# Reading a nanobody interface on a bacterial deaminase

An exposed β-strand and a neighbouring helix form the surface that this nanobody covers. They belong to a CMP/dCMP-type deaminase domain-containing protein from *Oceanobacillus zhaokaii*. Every structure and binding effect described here is a computer prediction, not a measurement.

Target sequence: MYTNAIRHTQEQLQTDDLSGYIMYASGEPCPMCLTAMYFAGIEKVYYCASVDAAAEVGLGEPKMIYEDLQITKAERSLSMVQMPLNEGQENPMKLWKERS

Starting nanobody: QVQLVETGGGLVQAGGSLRLSCAASGNISSGSIMGWYRQAPGKQRELVAAINSNGTLLYADSVQGRFTISRDNAKNAVYLQMNSLTPEDTAVYFCNAKDIDYEDLRLLADYWGQGTQVTVSS

Computed backbone of the complex, before any changes:
């Protein structure tokens, strides 16, 4: 698996913050790369090859994931099941907030 | 040991153009990321543009559309074409090359030029 260009750039620049920068890439970012761009603060990316084009040559997982993200959680191929807290269990989100 | 040498700086009127060149005096891996930084008096050095080994480009928002970075891997050289210059572009421009470990992204070497002055008069 080739290295994510955004993570590559962040480590070399010794910063997680790329706010105020515009990226040009050869291909449409995969969902993992897109998430990294959101967290880095990038607001604009230009790309050449689409995920549709990548799927035509057998690299279809990014396209499938993008499509999956557009539908409701219950319909996705990745099953995610919420298991609510029982009475008396500590709430992790409350603990997180108290530590911040 | 690698030395980076910048050329092409100078004085230019607003609206004008300059082309910066940076050449390595030694071998730089074709897998390196190269770029240009600038530092105006009293300000922190900021990245202007970078180009990695796979051709991915990064530009500061303030220069997008006006500046173009390019790279000649055979010469281990990087260029910055600067068009539509404004006085706010006045700074010392530094060439940078970073070699990284392909597998774990660790910085193996960090090379800097001594800088070239760009002055844009109104």
């Amino acid at each position: 698996m080739y290295t994510n260009a955004i993570r590559h750039t962040q480590e070399q620049l010794q910063t997680d913050d790329l706010s105020g920068y515009i990226m040009y890439a050869s291909g449409e970012p995969c969902p993992m790369c897109l998430t990294a761009m959101y967290f880095a603060g990038i607001e604009k990316v230009y790309y050449c090859a689409s995920v549709d084009a990548a799927a035509e040559v057998g690299l279809g997982e990014p396209k499938m994931i993008y499509e999956d993200l557009q539908i409701t959680k219950a319909e996705r191929s990745l099953s995610m099941v919420q298991m609510p807290l029982n009475e008396g269990q500590e709430n992790p989100m409350k603990l997180w907030k108290e530590r911040s | 040991q690698v030395q980076l040498v910048e050329t092409g700086g100078g004085l230019v009127q607003a609206g004008g153009s300059l082309r910066l060149s940076c050449a390595a005096s030694g071998n730089i891996s074709s897998g390196s990321i190269m770029g240009w930084y600038r530092q105006a008096p009293g300000k922190q050095r900021e990245l202007v543009a970078a180009i990695n080994s796979n051709g991915t480009l990064l530009y500061a928002d303030s220069v997008q559309g006006r500046f173009t970075i390019s790279r000649d891997n055979a010469k281990n050289a990087v260029y910055l074409q600067m068009n539509s210059l404004t006085p706010e572009d006045t700074a010392v421009y530094f060439c940078n090359a970073k070699d990284i470990d392909y597998e774990d992204l660790r910085l193996l070497a960090d090379y800097w030029g001594q800088g070239t002055q760009v002055t844009v008069s109104s």

Numbering runs sequentially along each chain, without an antibody scheme. The nanobody's CDR2 and nearby framework pair with target residues G20 to Y24, while CDR1 and CDR3 meet the helix around target H8 and Q12. Each candidate carries substitutions in the template, meaning the best nanobody so far, and is compared with it.

## L57T, L58I and L107I

CDR2's L57 packs on target Y24 and shares a backbone hydrogen bond with it, L58 lies against target Y21 and M23, and CDR3's L107 grazes target Q14. What happens when all three become β-branched?

The candidate ranks lower and cannot be placed reliably on the target, so no single cause stands out.

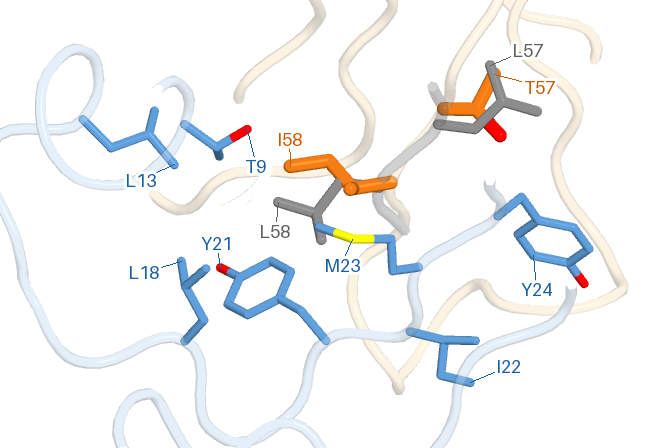
L57T and L58I overlaid on the template's pose near target Y21, M23 and Y24, with old side chains gray, new ones orange and target residues blue. The close-ups each come from a single predicted structure, whose polar contacts are dashed; the text follows the consensus of the predictions, so the two can differ.

## L57A, Y59L and I100V

L57 and Y59 both rest on target Y24, and Y59 also pairs with the backbone of target I22. CDR3's I100 touches target H8 and Q12. How do three smaller side chains fare?

The modelled interaction gets weaker, with no dependable pose. Their combined loss of packing surface may be too great.

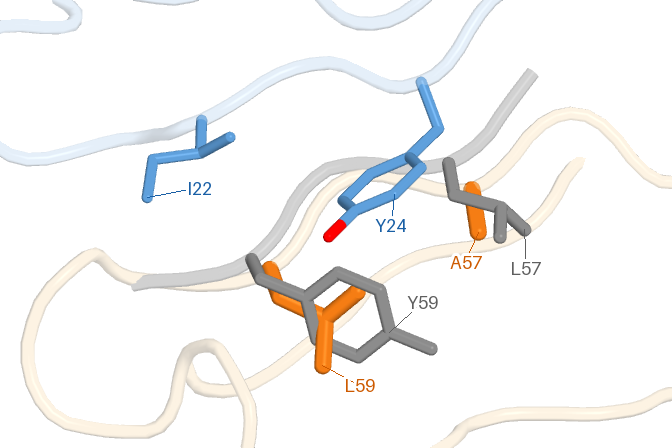
L57A and Y59L overlaid on the template's pose beside target I22 and Y24.

## L57T

What does threonine alone do where L57 meets the ring of target Y24?

It ranks lower, and the binding geometry becomes uncertain. Threonine can still make backbone hydrogen bonds, so the likelier problem is its shorter, more polar side chain.

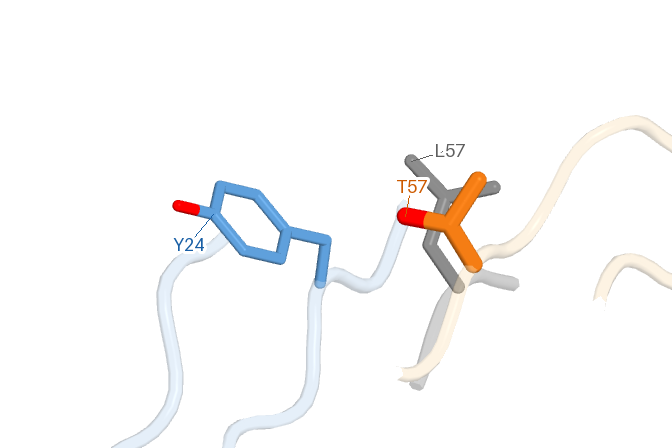
L57T overlaid on the template's pose next to target Y24.

## L58Q, Y59D and D104F

L58 covers target Y21 and M23, Y59 lies on target Y24, and CDR3's D104 has no lasting partner. What follows from two polar residues in CDR2 and a new ring in CDR3?

This candidate ranks lower and finds no convincing placement. Polar groups plausibly suit the hydrophobic strand poorly, though the three effects cannot be separated.

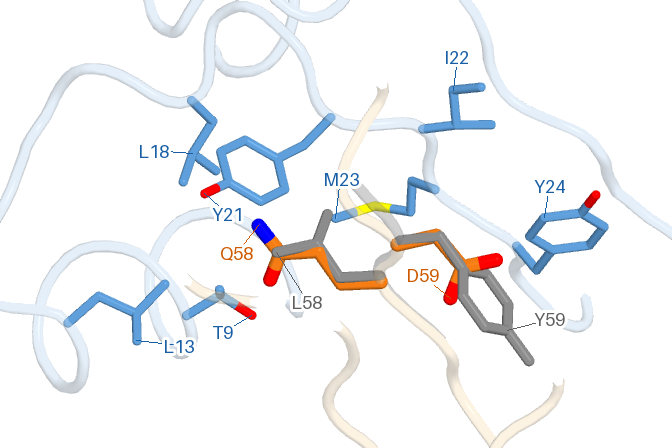
L58Q and Y59D overlaid on the template's pose along target Y21 to Y24.

## L57F, K98H and L107N

L57 contacts target Y24, CDR3's K98 leans on target Q12, and L107 brushes target Q14. How does the nanobody respond to two rings and an amide?

Its modelled interaction weakens. With no trustworthy pose, there are no contacts to explain why.

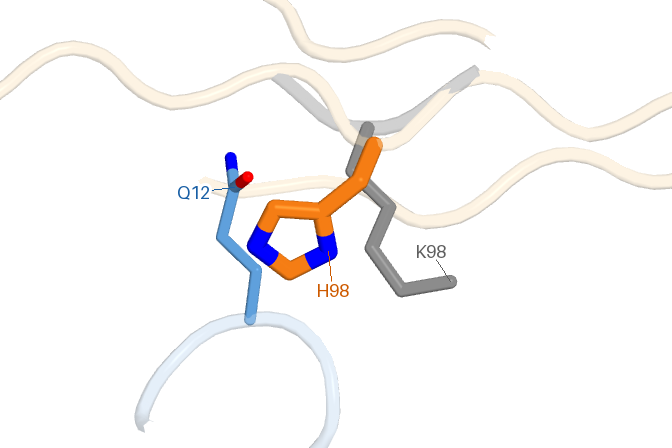
K98H overlaid on the template's pose near target Q12.

## Y59R

Y59 bonds to the backbone of target I22 and packs on target Y24. Can arginine take over?

The candidate ranks lower, its pose unresolved. A long, charged side chain may be costly beside these largely nonpolar residues.

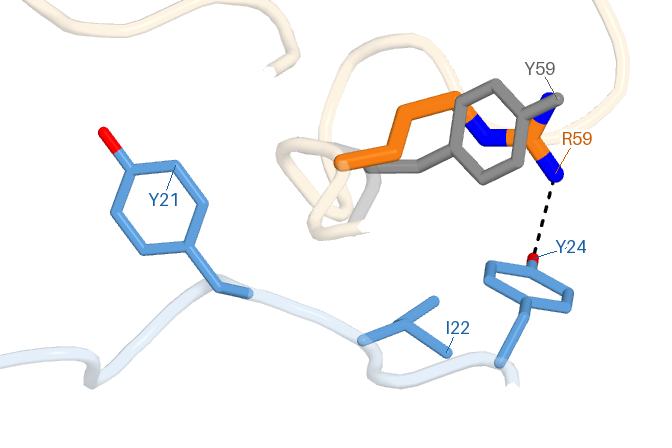
Y59R with target Y21, I22 and Y24.

## T56V

CDR2's T56 sits against target M23. What comes of swapping its hydroxyl for a methyl?

The modelled interaction gets stronger, and this becomes the template. V56 keeps target M23 and adds A5, while the nanobody's L58 gains target L18 and its L107 settles on target Q14. Valine has threonine's shape but is nonpolar, which probably suits this patch between helix and strand.

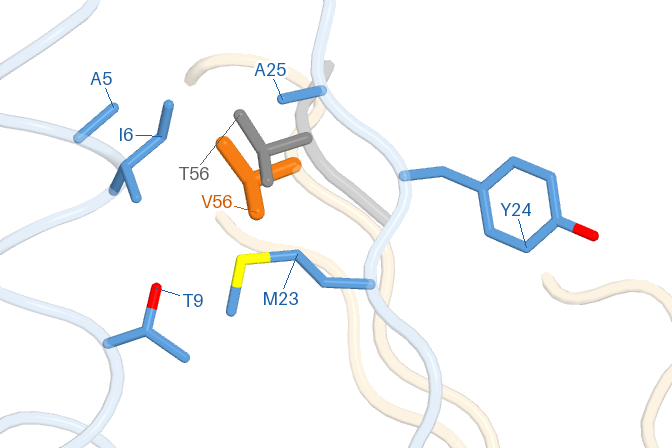
T56V among target A5, T9, M23 and A25.

## I100Y

In this template, I100 packs on target Q12. What does tyrosine change?

The ranking stays about level, so I100 is kept. Y100 retains the packing and hydrogen-bonds to the backbone of target E11 and Q12. However, the nanobody's L58, Y102 and L105 lose target L18, H8 and E11, respectively, which may cancel the gain.

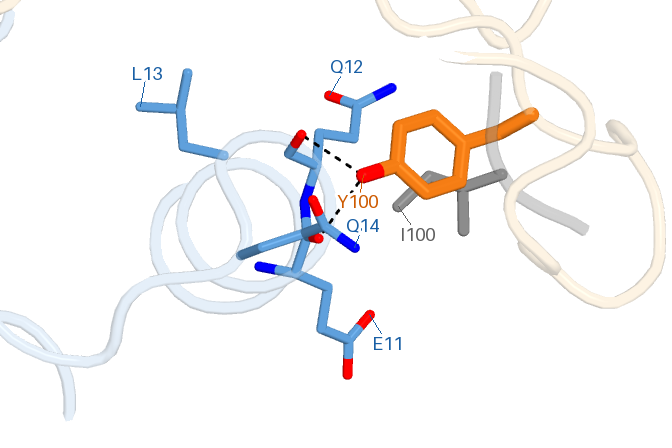
I100Y beside target E11 to Q14.

## L57I, L58I and K98R

L57 lies on target Y24, L58 on target L18, Y21 and M23, and K98 now on target L13 and Q14. What do three conservative substitutions do?

They rank far lower, leaving no credible pose. Even similar side chains can apparently disrupt the fit, although this candidate alone cannot show which does.

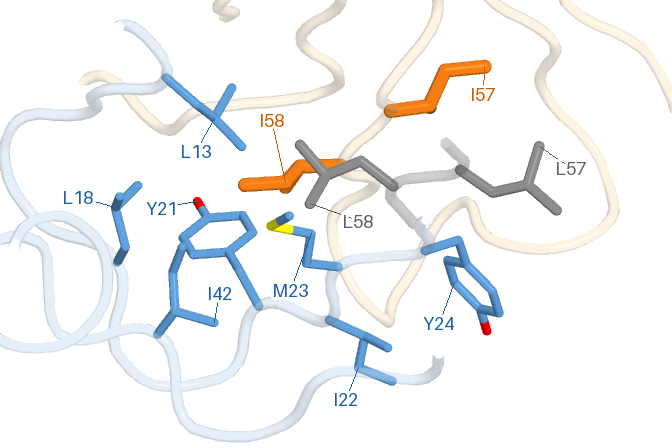
L57I and L58I with target L18, Y21, M23 and Y24.

## N52L, Y59W and L107Q

CDR2's N52 hydrogen-bonds to the backbone of target A5, Y59 contacts target I22 and Y24, and L107 packs on target Q14. What results from replacing all three?

The modelled interaction becomes much weaker, and the placement is unreliable. Leucine cannot make asparagine's side-chain hydrogen bond, and tryptophan may crowd the strand, but neither is tested alone.

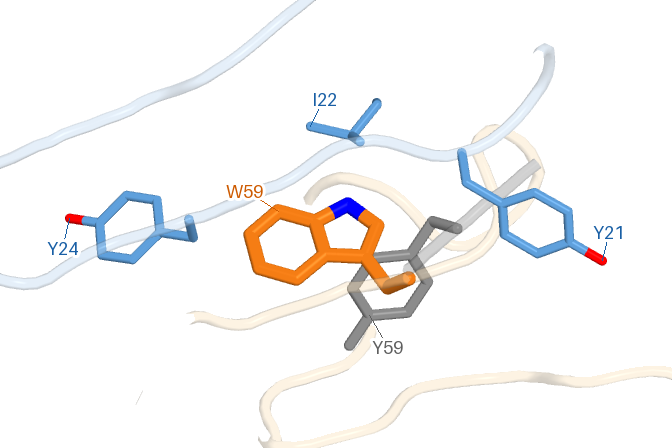
Y59W near target Y21, I22 and Y24.

## L57I, Y59L and K98R

L57 and Y59 pair with target Y24 and I22, while K98 rests on target L13 and Q14. Where does this combination rank?

It ranks higher, and all three substitutions enter the template. I57 and L59 preserve the backbone bonds and the packing on target Y24. R98 hydrogen-bonds to the backbone of target L13, and the nanobody's Q64 and D99 gain bonds to target Y46 and Q12.

No substitution earns the credit alone. Still, L57I and K98R also appeared with L58I, which casts suspicion on that change, unless Y59L is compensating here.

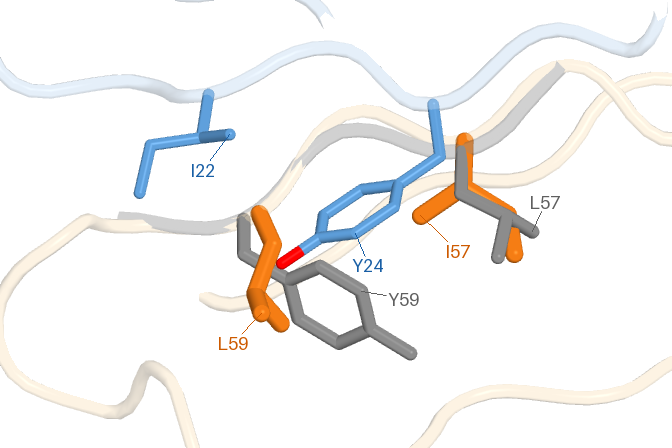
L57I and Y59L against target I22 and Y24.

## G31F, S32I and L59A

In CDR1, G31 bonds through its backbone to target Q12, which S32 only skims. L59 contacts target I22 and Y24. What if CDR1 grows bulkier while position 59 shrinks?

The modelled interaction gets much stronger, making this the template. F31 has no steady partner, I32 just reaches target N4, and A59 keeps only the backbone bond to target I22.

The pose shifts: the nanobody's I33 moves from target Q12 and L13 to H8, Y37 packs on target Q12, and N52 bonds to the backbone of target M1. The benefit probably lies in this reseating, though which substitution drives it is unknown.

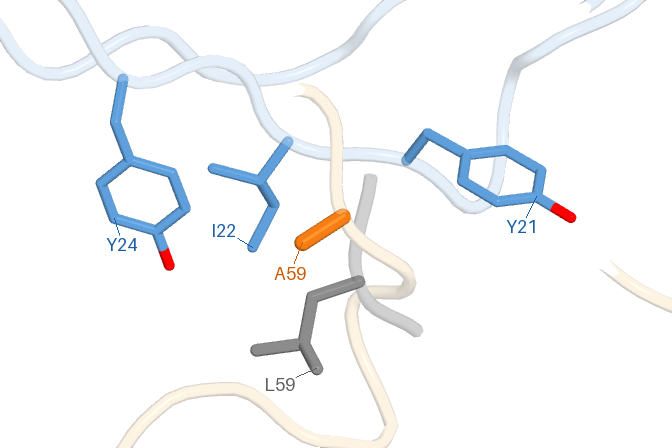
L59A beside target Y21, I22 and Y24.

## L58K

L58 now nestles among target A5, T9, L18 and M23. How does lysine fare there?

It ranks far lower, with no well-defined complex. Burying a charge in this mostly hydrophobic pocket is the likely cost.

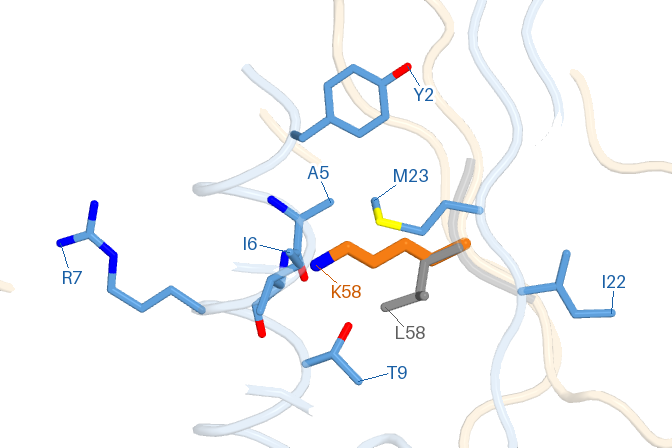
L58K overlaid on the template's pose near target A5, T9 and M23.

## N52D, L58P and N96M

N52 hydrogen-bonds to target M1 and N4, L58 fills its pocket, and CDR3's N96 barely reaches target Q12. What do aspartate, proline and methionine bring?

A much weaker modelled interaction results, without a reliable pose. Proline could distort the paired strand, and aspartate lacks asparagine's side-chain hydrogen-bond donor, so either might contribute.

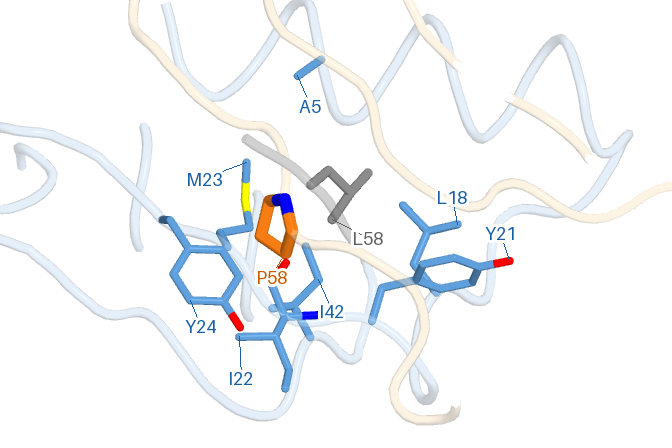
L58P overlaid on the template's pose near target A5, L18 and M23.

## L58Q

Can uncharged glutamine replace L58 against target A5, T9, L18 and M23?

The candidate ranks far lower and has no settled placement. Together with lysine, this suggests that the pocket disfavors polar groups, charged or not.

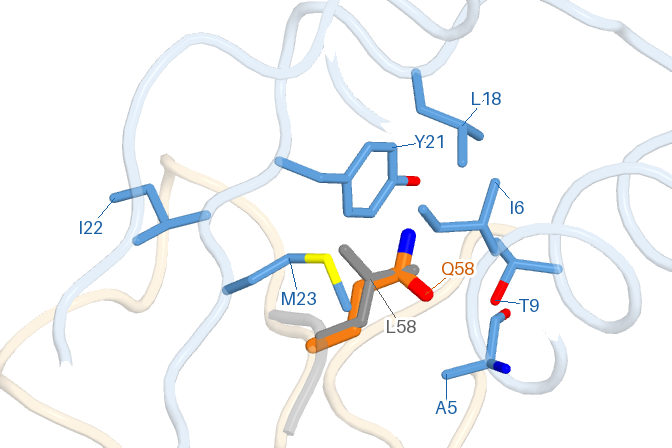
L58Q overlaid on the template's pose near target A5, T9, L18 and M23.

## D110K

CDR3's D110 hydrogen-bonds to target Q12. What does reversing its charge do?

The modelled interaction weakens sharply. K110 makes no stable contact, although the nanobody's L47 gains a backbone bond to target Y21 and V56 touches target M23. The lost bond to target Q12 probably matters more than these gains.

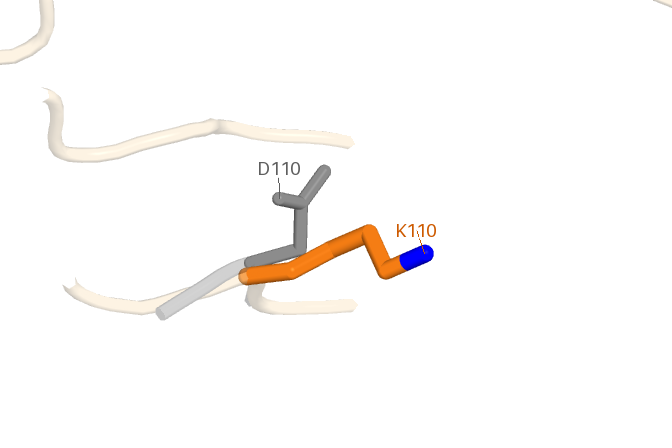
D110K with the old binder overlaid on the new pose and no target residue close enough to draw.

## N52L, V56I and A59Y

N52 bonds to target M1 and N4, V56 packs on target Y2 and A25, and A59 pairs with target I22. How do bulkier replacements compare?

They rank far lower. L52 meets target T9, I56 meets target M23, and Y59 regains target Y24. The pose shifts, and the nanobody's I33, Y37 and Q64 lose target H8, Q12 and Y46, respectively. The extra bulk seems to trade the template's seating for a poorer one.

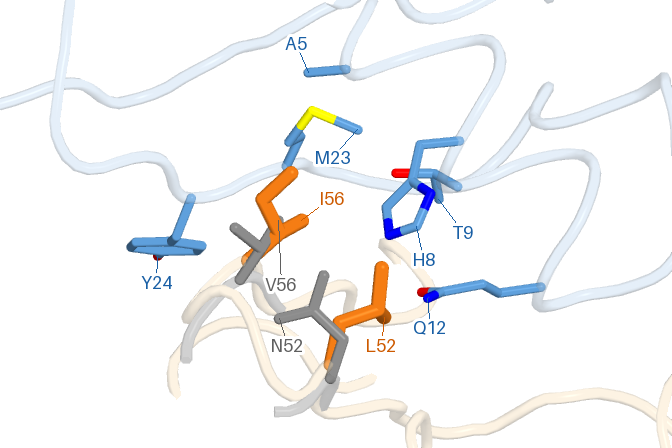
N52L and V56I, with the old binder overlaid on the new pose, near target A5, T9 and M23.

## I57T, L58F and N96S

I57 lies on target Y24, L58 occupies the pocket by target M23, and N96 grazes target Q12. What happens with a ring at 58 and hydroxyls at the other two?

The modelled interaction is far weaker, and no clear pose emerges. Threonine at 57 was unfavorable alone earlier, and phenylalanine may overfill the pocket.

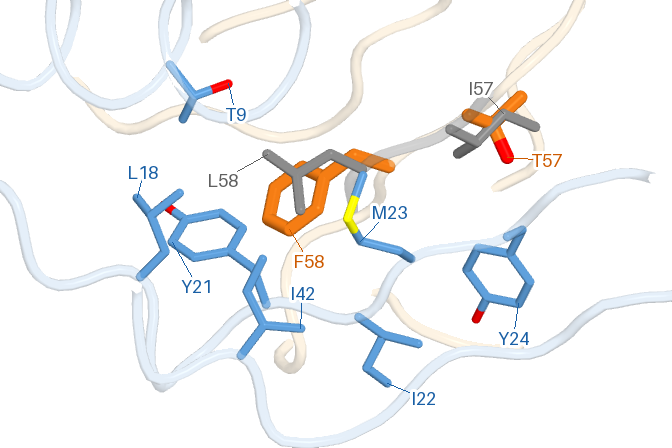
I57T and L58F overlaid on the template's pose near target L18, M23 and Y24.

## I33S, N52K and V56A

CDR1's I33 packs on target H8, N52 bonds to target M1 and N4, and V56 touches target Y2 and A25. What follows from shrinking two and charging the third?

This candidate ranks far lower and cannot be positioned with confidence. Several contacts near the target's N-terminus are probably disturbed at once.

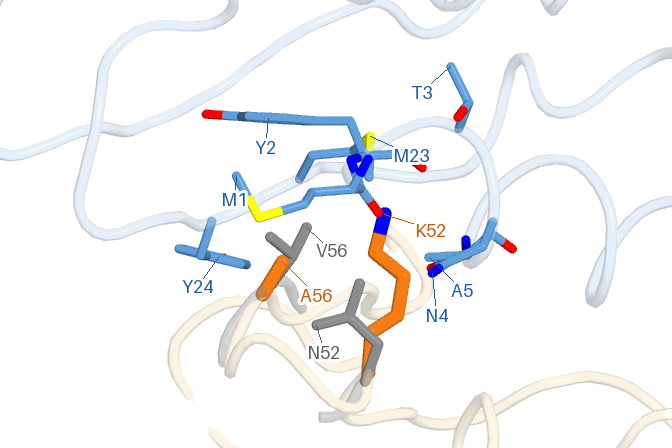
N52K and V56A overlaid on the template's pose near target M1, Y2 and N4.

## What this target wants from a binder

The best design carries G31F, S32I, T56V, L57I, Y59A and K98R. It ranks far higher than the start and has a confidently predicted interface.

Final nanobody: QVQLVETGGGLVQAGGSLRLSCAASGNISSFIIMGWYRQAPGKQRELVAAINSNGVILAADSVQGRFTISRDNAKNAVYLQMNSLTPEDTAVYFCNARDIDYEDLRLLADYWGQGTQVTVSS

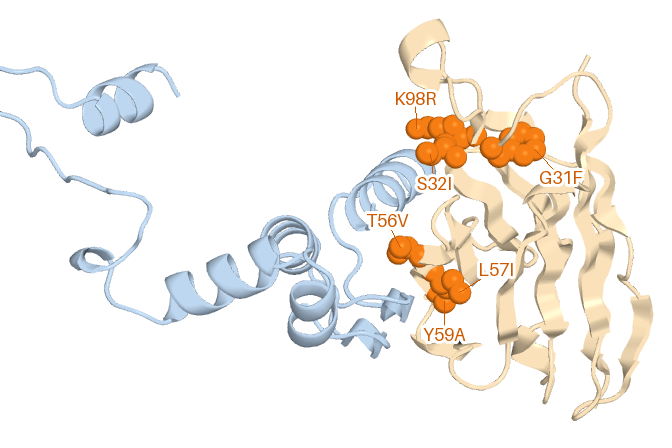
The final complex, with the target pale blue, the nanobody pale orange and side chains that differ from the start as orange spheres.

Along the strand, the predictions favor backbone pairing from nanobody positions 57, 59 and 61 to target Y24, I22 and G20. They favor valine at 56, leucine or isoleucine at 57, and leucine in the pocket at 58, where every candidate with a replacement ranks lower. Alanine suffices at 59 in the final pose. In the framework, L47 covers target L13 and Y21, and Q64 bonds to target Y46.

Along the helix, the favored chemistry is mixed. The nanobody's I33 packs on target H8, R98 forms a salt bridge with target E11, and N52 bonds to target M1 and N4. Its Y37 and W112 pack on target Q12, to which D110 hydrogen-bonds.

The predictions argue against threonine at 57, polar side chains at 58, arginine at 59 and lysine at 110. Replacing N52 also looks risky, though it is only tried alongside other substitutions.